Nanobody substitutions against a Devosia 2'-5' RNA ligase family protein

The starting design is a 126-residue nanobody that sits against a helix and a neighbouring loop of its target, a 2'-5' RNA ligase family protein from Devosia sp. Every structure and binding outcome here is computed, not measured.

Target sequence: MRYDPRQLCMFDAPSGQPMPSREKARRRPNKFFFAIRPPAGEATAISRLAATVASQHDGAPLNADNLHVSLNGVGAYATVPPDIVDRAITAAAAVDFAPFEVVVDRFLTWDNGPKRATVLRCSAGEAELKALYSVICTALMQSGIPAEEAPGTPHMTLFYSIAVLPEQHLTKPFAWRVDRFCMIHSIHGTGRHKLRGEWLLRGTRAVDNDQPSPTRLLF

Starting nanobody: QVQLVESGGGPVEAGGSLRLSCAASGRTSGIAAMAWFRQAPGKEREFLSVLIMLLENPSIADSVKGRFTMSRDPAKITVYLQMNGLKPEDTAVYYCAAVSNPYGRNYRRPEEWDDWGQGTQVTVSS

Computed backbone of the complex, before any changes:
Amino acid sequence: MRYDPRQLCMFDAPSGQPMPSREKARRRPNKFFFAIRPPAGEATAISRLAATVASQHDGAPLNADNLHVSLNGVGAYATVPPDIVDRAITAAAAVDFAPFEVVVDRFLTWDNGPKRATVLRCSAGEAELKALYSVICTALMQSGIPAEEAPGTPHMTLFYSIAVLPEQHLTKPFAWRVDRFCMIHSIHGTGRHKLRGEWLLRGTRAVDNDQPSPTRLLF
Amino acid sequence: QVQLVESGGGPVEAGGSLRLSCAASGRTSGIAAMAWFRQAPGKEREFLSVLIMLLENPSIADSVKGRFTMSRDPAKITVYLQMNGLKPEDTAVYYCAAVSNPYGRNYRRPEEWDDWGQGTQVTVSS
Repeated sequence: MRYDPRQLCMFDAPSGQPMPSREKARRRPNKFFFAIRPPAGEATAISRLAATVASQHDGAPLNADNLHVSLNGVGAYATVPPDIVDRAITAAAAVDFAPFEVVVDRFLTWDNGPKRATVLRCSAGEAELKALYSVICTALMQSGIPAEEAPGTPHMTLFYSIAVLPEQHLTKPFAWRVDRFCMIHSIHGTGRHKLRGEWLLRGTRAVDNDQPSPTRLLF
Repeated sequence: QVQLVESGGGPVEAGGSLRLSCAASGRTSGIAAMAWFRQAPGKEREFLSVLIMLLENPSIADSVKGRFTMSRDPAKITVYLQMNGLKPEDTAVYYCAAVSNPYGRNYRRPEEWDDWGQGTQVTVSS
């Protein structure tokens, strides 16, 4: 089923959680979530794209260091909860998943409110990201952390603005091998993500559709 | 470090069409965006259009929307400005611009662009 652009977008929050109000975020400023991050070269190039487009639309682009594709949420807290963080770290260490390729090349705005996200999506690797989400979800539940519903579509936020930009493909896609995932500690109001842990994908489990489609979907 | 050469200008009758070209050379792989501006005698440079190199769709200024379009050659760093329905008030020197470092820049402002061509004169007679 195609993405409904009127559906509420929750992808900058931990997976499965609604976006909190500013007041609630101030009360629970410590967010922990799993993500993948682009390699440094791709992060720099994607950050340049975000800055280039955002400057036309009064948008504030995400810094290269904050670019990510969110996976599972852990939670939001008033104080850092060492027992929950330790259990999340244990869960992440148990993940068995093979590396996979992503091609990040679909550019669009989700028109889901007055502050809209302009994002990139994948033409390849989306199924693998969803499968990795499910494996992490199972590992979190086995470590006693409640699983959250999948948010749907994996994406990378470039900036927020009032503009709605037309969907298109990048003229040159970004592509890399996803060989790791991380846990991010985000503190509301600081504008910085702190890397709390990072785990390599070394397993043999993979989604059996990592081959390119034999039929192009673009007209 | 980036050199831009405009071509395709000249005299044209009102209602006519022209297609301007801007060929980029030098360190072109780092170009983030290219734009067209124009400057009529005694006026400031006016933004016309911008193409972000990683995107397909150009942005066109409202003053010329529907008459001007911007495009590019997919094989090389060359951008075009197609001008239709030309009017005497379109008489100006037309400039191509490029930028490599996009941070903190307002692309509608001429002072925010890194590299400029020499310009090509378009003269629209009544």

Numbering runs sequentially along each chain, not by an antibody scheme. In the binder's CDR2, Ile52, Leu54 and Leu55 cover a largely hydrophobic patch that includes target Leu49, Val53, Phe107 and Phe174, while the backbone hydrogen-bonds to target Gln168 and Thr171. CDR3 lays Pro102, Tyr103 and Tyr107 along the target helix, and the backbone of Gly30 in CDR1 bonds to target Arg48. This design is the current lead until a mutant improves on it.

1. How does Met53→Ser together with Leu55→Asp change affinity for the target? Prediction: It probably lowers it greatly. In the current lead's CDR2, the Met53 backbone bonds to target Thr171, and Leu55 rests against target Leu49, Phe107 and Gln168. The mutant cannot be placed reliably. Burying a carboxylate in a hydrophobic patch is a plausible cost, but neither substitution is tested alone.

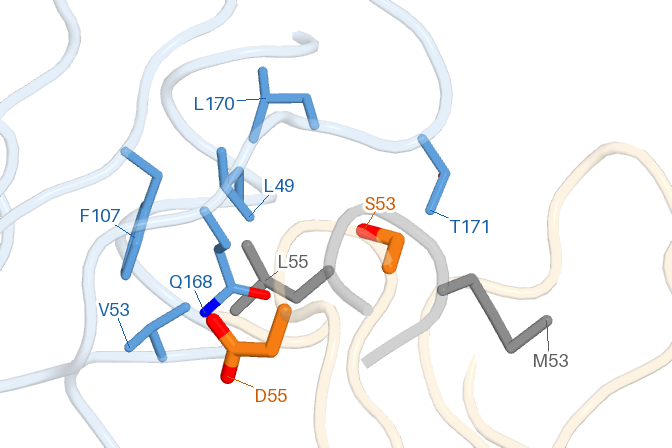
Met53→Ser and Leu55→Asp are overlaid on the earlier pose near target Leu49, Phe107, Gln168 and Thr171, with old side chains gray, new ones orange and target residues blue. These views use one predicted model apiece and draw its polar contacts as dashes; the text counts only contacts that most of the models share.

2. If Tyr107→Phe were the only difference from the current lead, would binding remain the same? Prediction: No, it would increase, and the substitution is kept. Without its hydroxyl, this CDR3 ring stays on target Thr52 and trades target Gln56 for Ser55. The backbones of binder Phe107 and Pro102 gain hydrogen bonds to that serine, suggesting that the less polar ring lets CDR3 settle better on the helix.

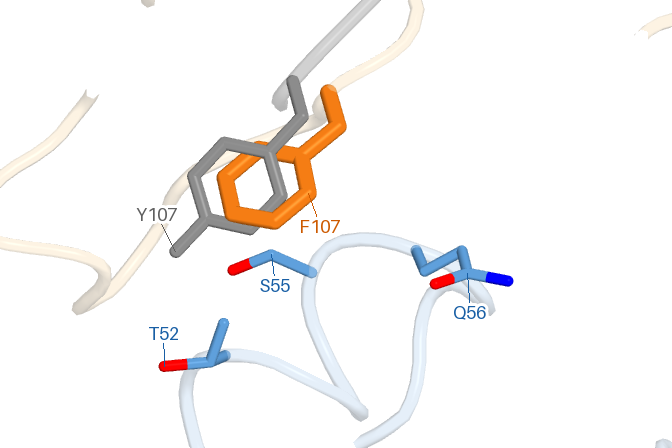
Tyr107→Phe is shown with target Thr52, Ser55 and Gln56.

3. If Leu54→Gln were made, would you call the result a stronger or weaker binder? Prediction: Neither; it is comparable, and leucine stays. Glutamine loses contact with target Lys172 but preserves the packing against target Leu49 and the backbone bond with target Thr171. This CDR2 position apparently accepts a flexible polar side chain of similar size.

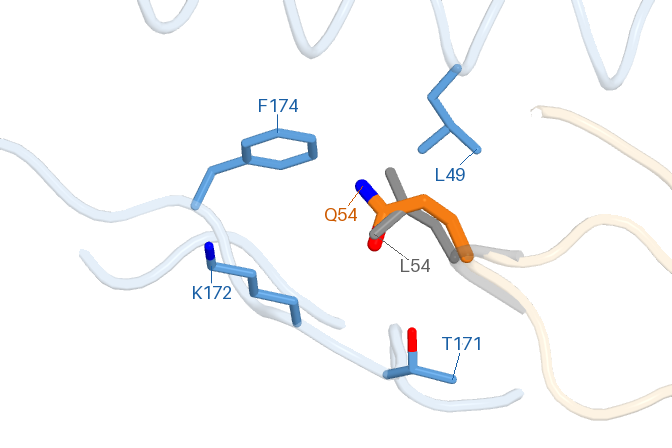
Leu54→Gln is shown with target Leu49, Thr171, Lys172 and Phe174.

4. True or false: Leu54→Phe would boost the binder's affinity for the target. Prediction: False; affinity falls sharply. The ring still meets target Leu49 and reaches target Phe174 in place of Lys172, and the backbone remains bonded to target Thr171. Binder Asn57 loses target Pro166. These contacts hardly explain so large a drop, though the tolerance of glutamine suggests that a rigid, bulky ring fits poorly.

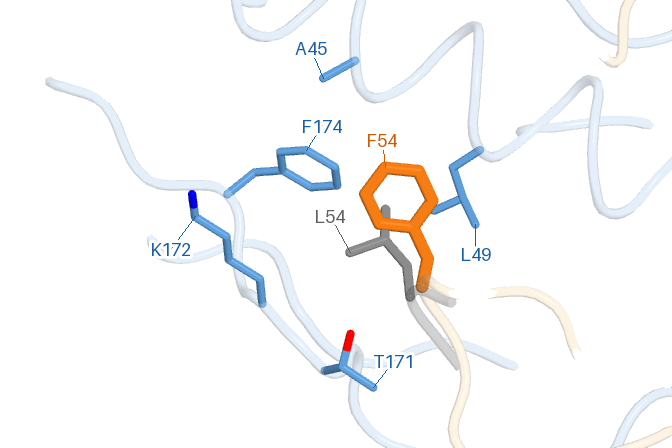
Leu54→Phe is shown with target Ala45, Leu49, Thr171, Lys172 and Phe174.

5. Is it true, as my colleague thinks, that the mutant with Leu54→Val and Leu55→Ala binds more poorly than the current lead? Prediction: Yes, much more poorly. Between them, the leucines touch target Leu49, Lys172, Phe107 and Gln168, and with both shortened no dependable pose emerges. Lost hydrophobic coverage is a likely cause, although the share of each substitution is unknown.

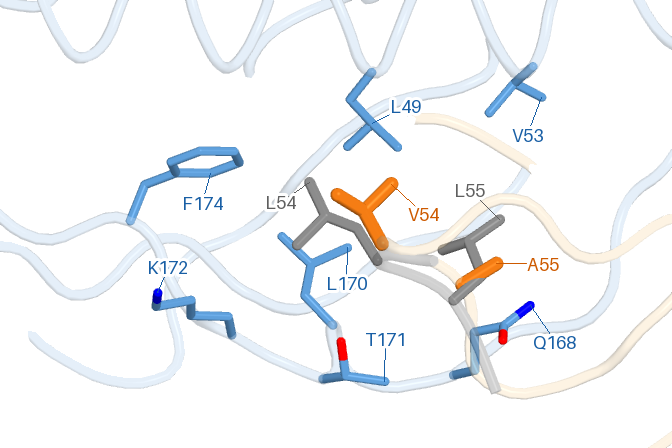
Leu54→Val and Leu55→Ala are overlaid on the earlier pose near target Leu49, Gln168, Thr171 and Lys172.

6. Could you assess whether Tyr103→Arg makes this a better or a worse binder? Prediction: A worse binder. The CDR3 tyrosine lies against target Ser47, Arg48 and Ala51, hydrogen-bonding to the first two. Arginine finds no lasting contact, and neighbouring Pro102 loses its hold on target Ala51 and Ser55. A flat ring probably suits this surface better than a flexible cation next to target Arg48.

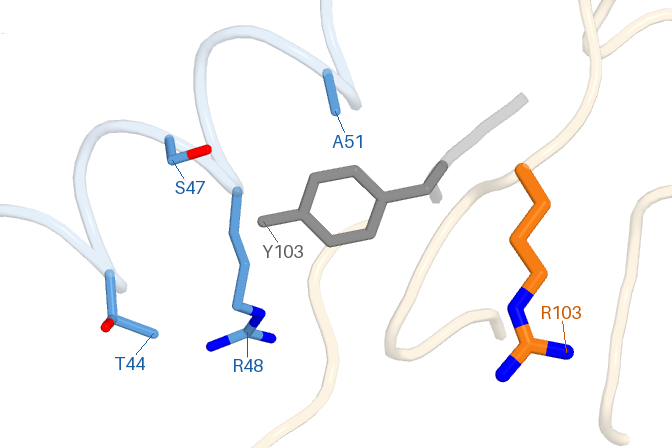
Tyr103→Arg is shown with target Thr44, Ser47, Arg48 and Ala51.

7. How does Ala32→Val change affinity for the target? Prediction: It probably raises it, and this mutant becomes the current lead. The CDR1 alanine only grazes target Arg48 and Thr52, whereas valine packs against that threonine. Its two extra methyl groups may fill a gap, outweighing contacts lost elsewhere, including those of binder Val50 and Ser59 with target Gln56.

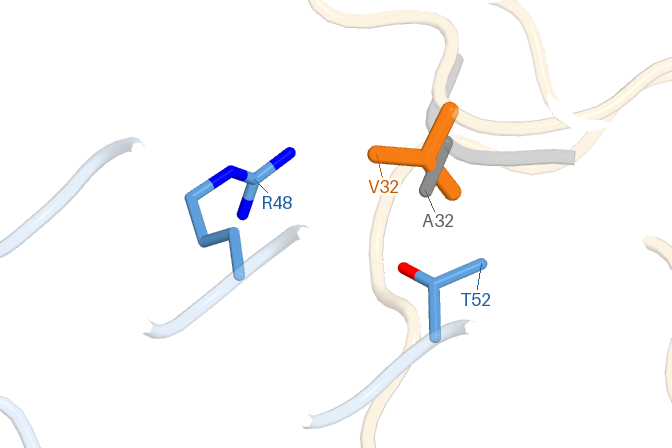
Ala32→Val is shown with target Arg48 and Thr52.

8. If Pro102→Thr were the only difference from the current lead, would binding remain the same? Prediction: No, it would decrease greatly. Proline nestles among target Arg48, Ala51 and Thr52, while threonine merely brushes the last. Binder Ser100 also loses its backbone bond to target Arg48. The proline ring likely supplies both a nonpolar surface and a constraint on the shape of CDR3.

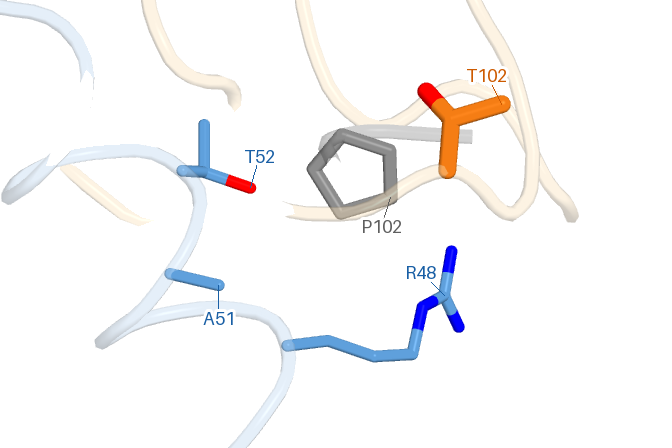
Pro102→Thr is shown with target Arg48, Ala51 and Thr52.

9. If Gly30→Asp were made, would you call the result a stronger or weaker binder? Prediction: Neither; it is about level, so the current lead stands. An acid near target Arg48 might seem attractive, but no salt bridge appears. Aspartate simply keeps the backbone hydrogen bond that glycine makes to that arginine.

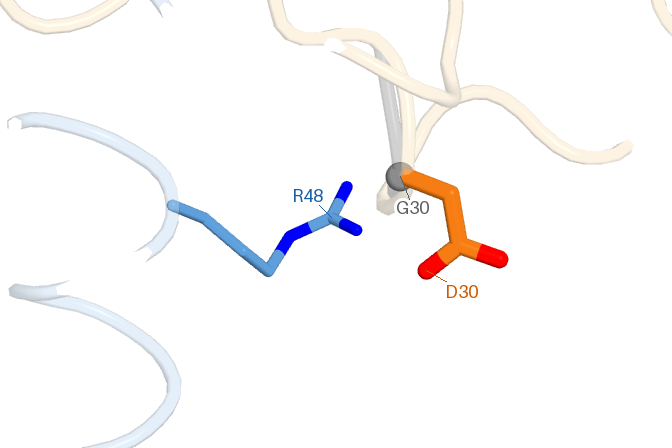
Gly30→Asp is shown with target Arg48.

10. True or false: Gly30→Asp combined with Arg105→Lys would boost affinity. Prediction: True, affinity goes up, and both are carried forward. Binder position 30 keeps its bond to target Arg48. In CDR3, the lysine's backbone retains a bond to target Ser55 but loses one to target Gln56. Binder Val50 and Ser59 now touch that glutamine, and Asn57 regains target Pro166. Since Gly30→Asp alone changes little, lysine probably matters, by itself or with the aspartate, perhaps by subtly reseating the binder.

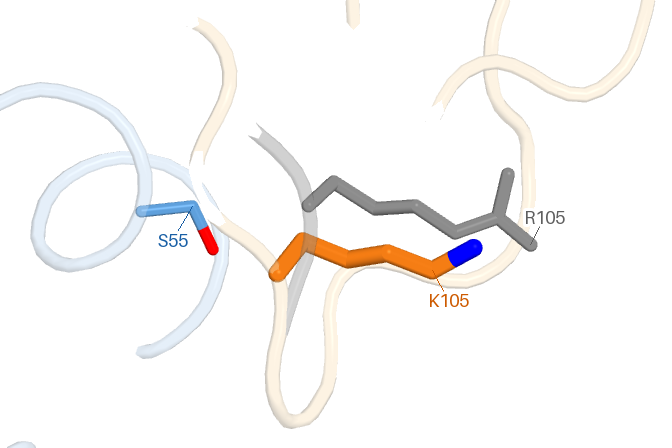
Arg105→Lys is shown with target Ser55.

11. My colleague expects the Glu56→Gly mutant to bind more poorly than the current lead; do you agree? Prediction: Yes, by a wide margin. The CDR2 backbone still bonds to target Gln168, but packing against target Thr171 disappears, and binder Asn57 and Ser59 lose contacts too. Glycine may both remove useful surface and leave the loop too flexible.

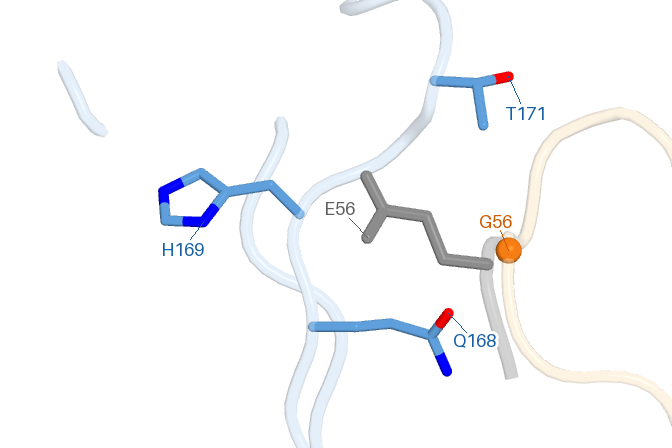
Glu56→Gly is shown with target Gln168, His169 and Thr171.

12. Would you judge whether Pro102→Asp yields a better or a worse binder? Prediction: A far worse binder. Aspartate only skims target Arg48 and Thr52, giving up proline's close packing and its backbone bond to target Ser55. Contacts gained elsewhere do not compensate. As with threonine, a polar side chain seems unable to replace the ring's fit and rigidity, even with a charge opposite to that of target Arg48.

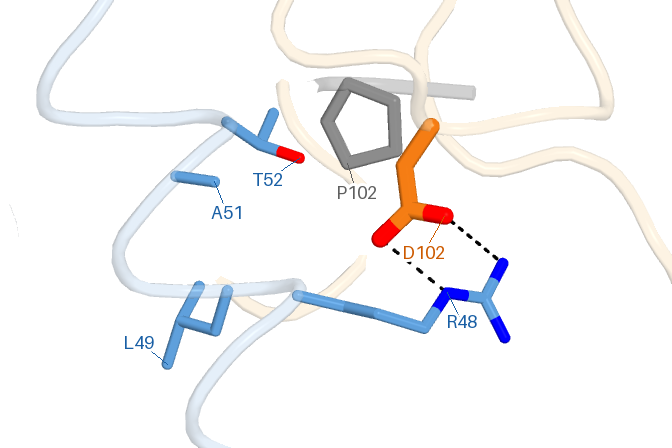
Pro102→Asp is shown with target Arg48, Leu49, Ala51 and Thr52.

13. How does Glu56→Pro change affinity for the target? Prediction: It probably leaves it about unchanged, and glutamate stays. Proline forfeits the backbone bond to target Gln168 but rests against both that residue and target Thr171. Taken with the glycine mutant, this suggests that packing or backbone restraint matters more here than negative charge.

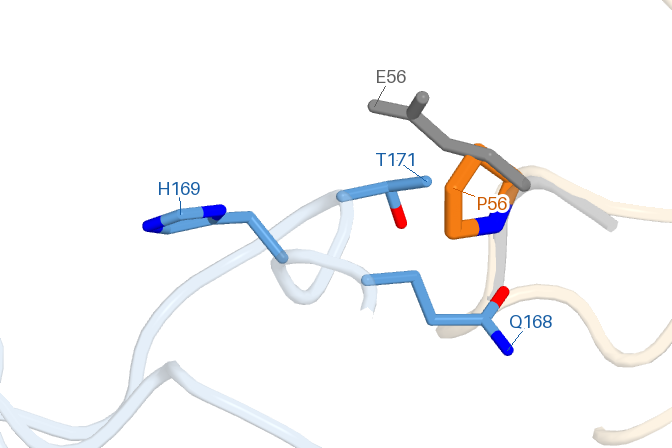
Glu56→Pro is shown with target Gln168, His169 and Thr171.

14. If Gly104→Ala were the only difference from the current lead, would binding remain the same? Prediction: No, it would increase, and alanine is kept. The glycine has no persistent target contact, whereas the alanine's backbone bonds to target Gln56. Binder Pro102 gains a backbone bond with target Thr52, and binder Leu55 reaches target Leu49, although binder Val50, Asn57 and Ser59 lose some packing. The methyl group probably acts indirectly, favouring a CDR3 shape that suits the helix.

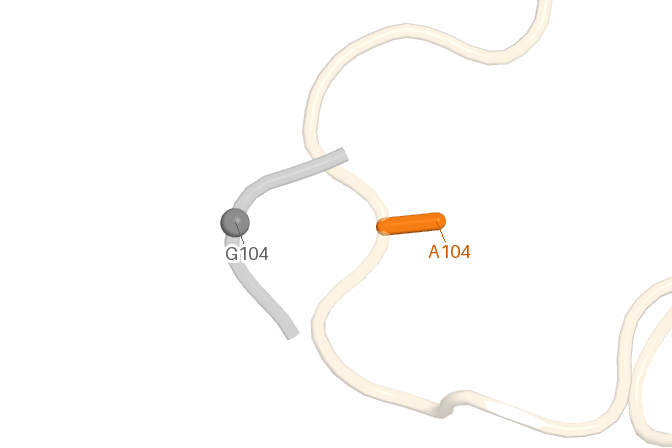
Gly104→Ala is shown with the old binder overlaid on the new pose and no target residue near enough to draw.

The best design overall carries Gly30→Asp, Ala32→Val, Gly104→Ala, Arg105→Lys and Tyr107→Phe. It is predicted to bind far better than the start, with a confidently modelled interface.

Final nanobody: QVQLVESGGGPVEAGGSLRLSCAASGRTSDIVAMAWFRQAPGKEREFLSVLIMLLENPSIADSVKGRFTMSRDPAKITVYLQMNGLKPEDTAVYYCAAVSNPYAKNFRRPEEWDDWGQGTQVTVSS

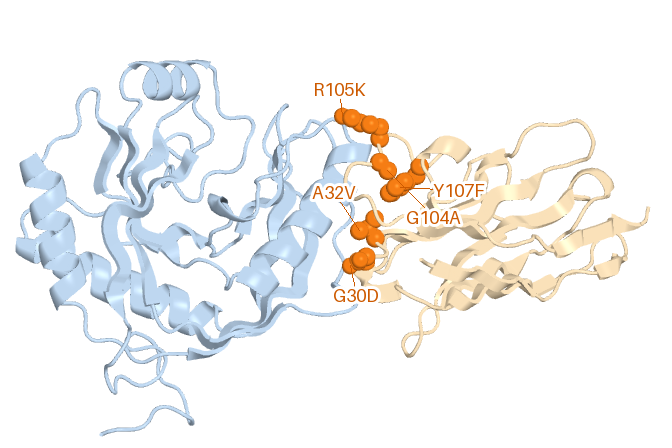
The whole final complex shows the target in pale blue, the binder in pale orange and the substituted side chains as orange spheres.

Along the target helix, the predictions favour a snug, mostly nonpolar binder surface: valine at 32, proline at 102, tyrosine at 103 and phenylalanine at 107. Alanine at 104 and lysine at 105, the latter tested only alongside Asp30, appear to help indirectly. In CDR2, they favour backbone bonds to target Gln168 and Thr171, a medium-sized side chain at 54, a residue able to pack at 56, and probably leucine at 55, which is never changed alone. They disfavour phenylalanine at 54, shortening both leucines, pairing Ser53 with Asp55, glycine at 56, arginine at 103, and small polar or acidic replacements for Pro102.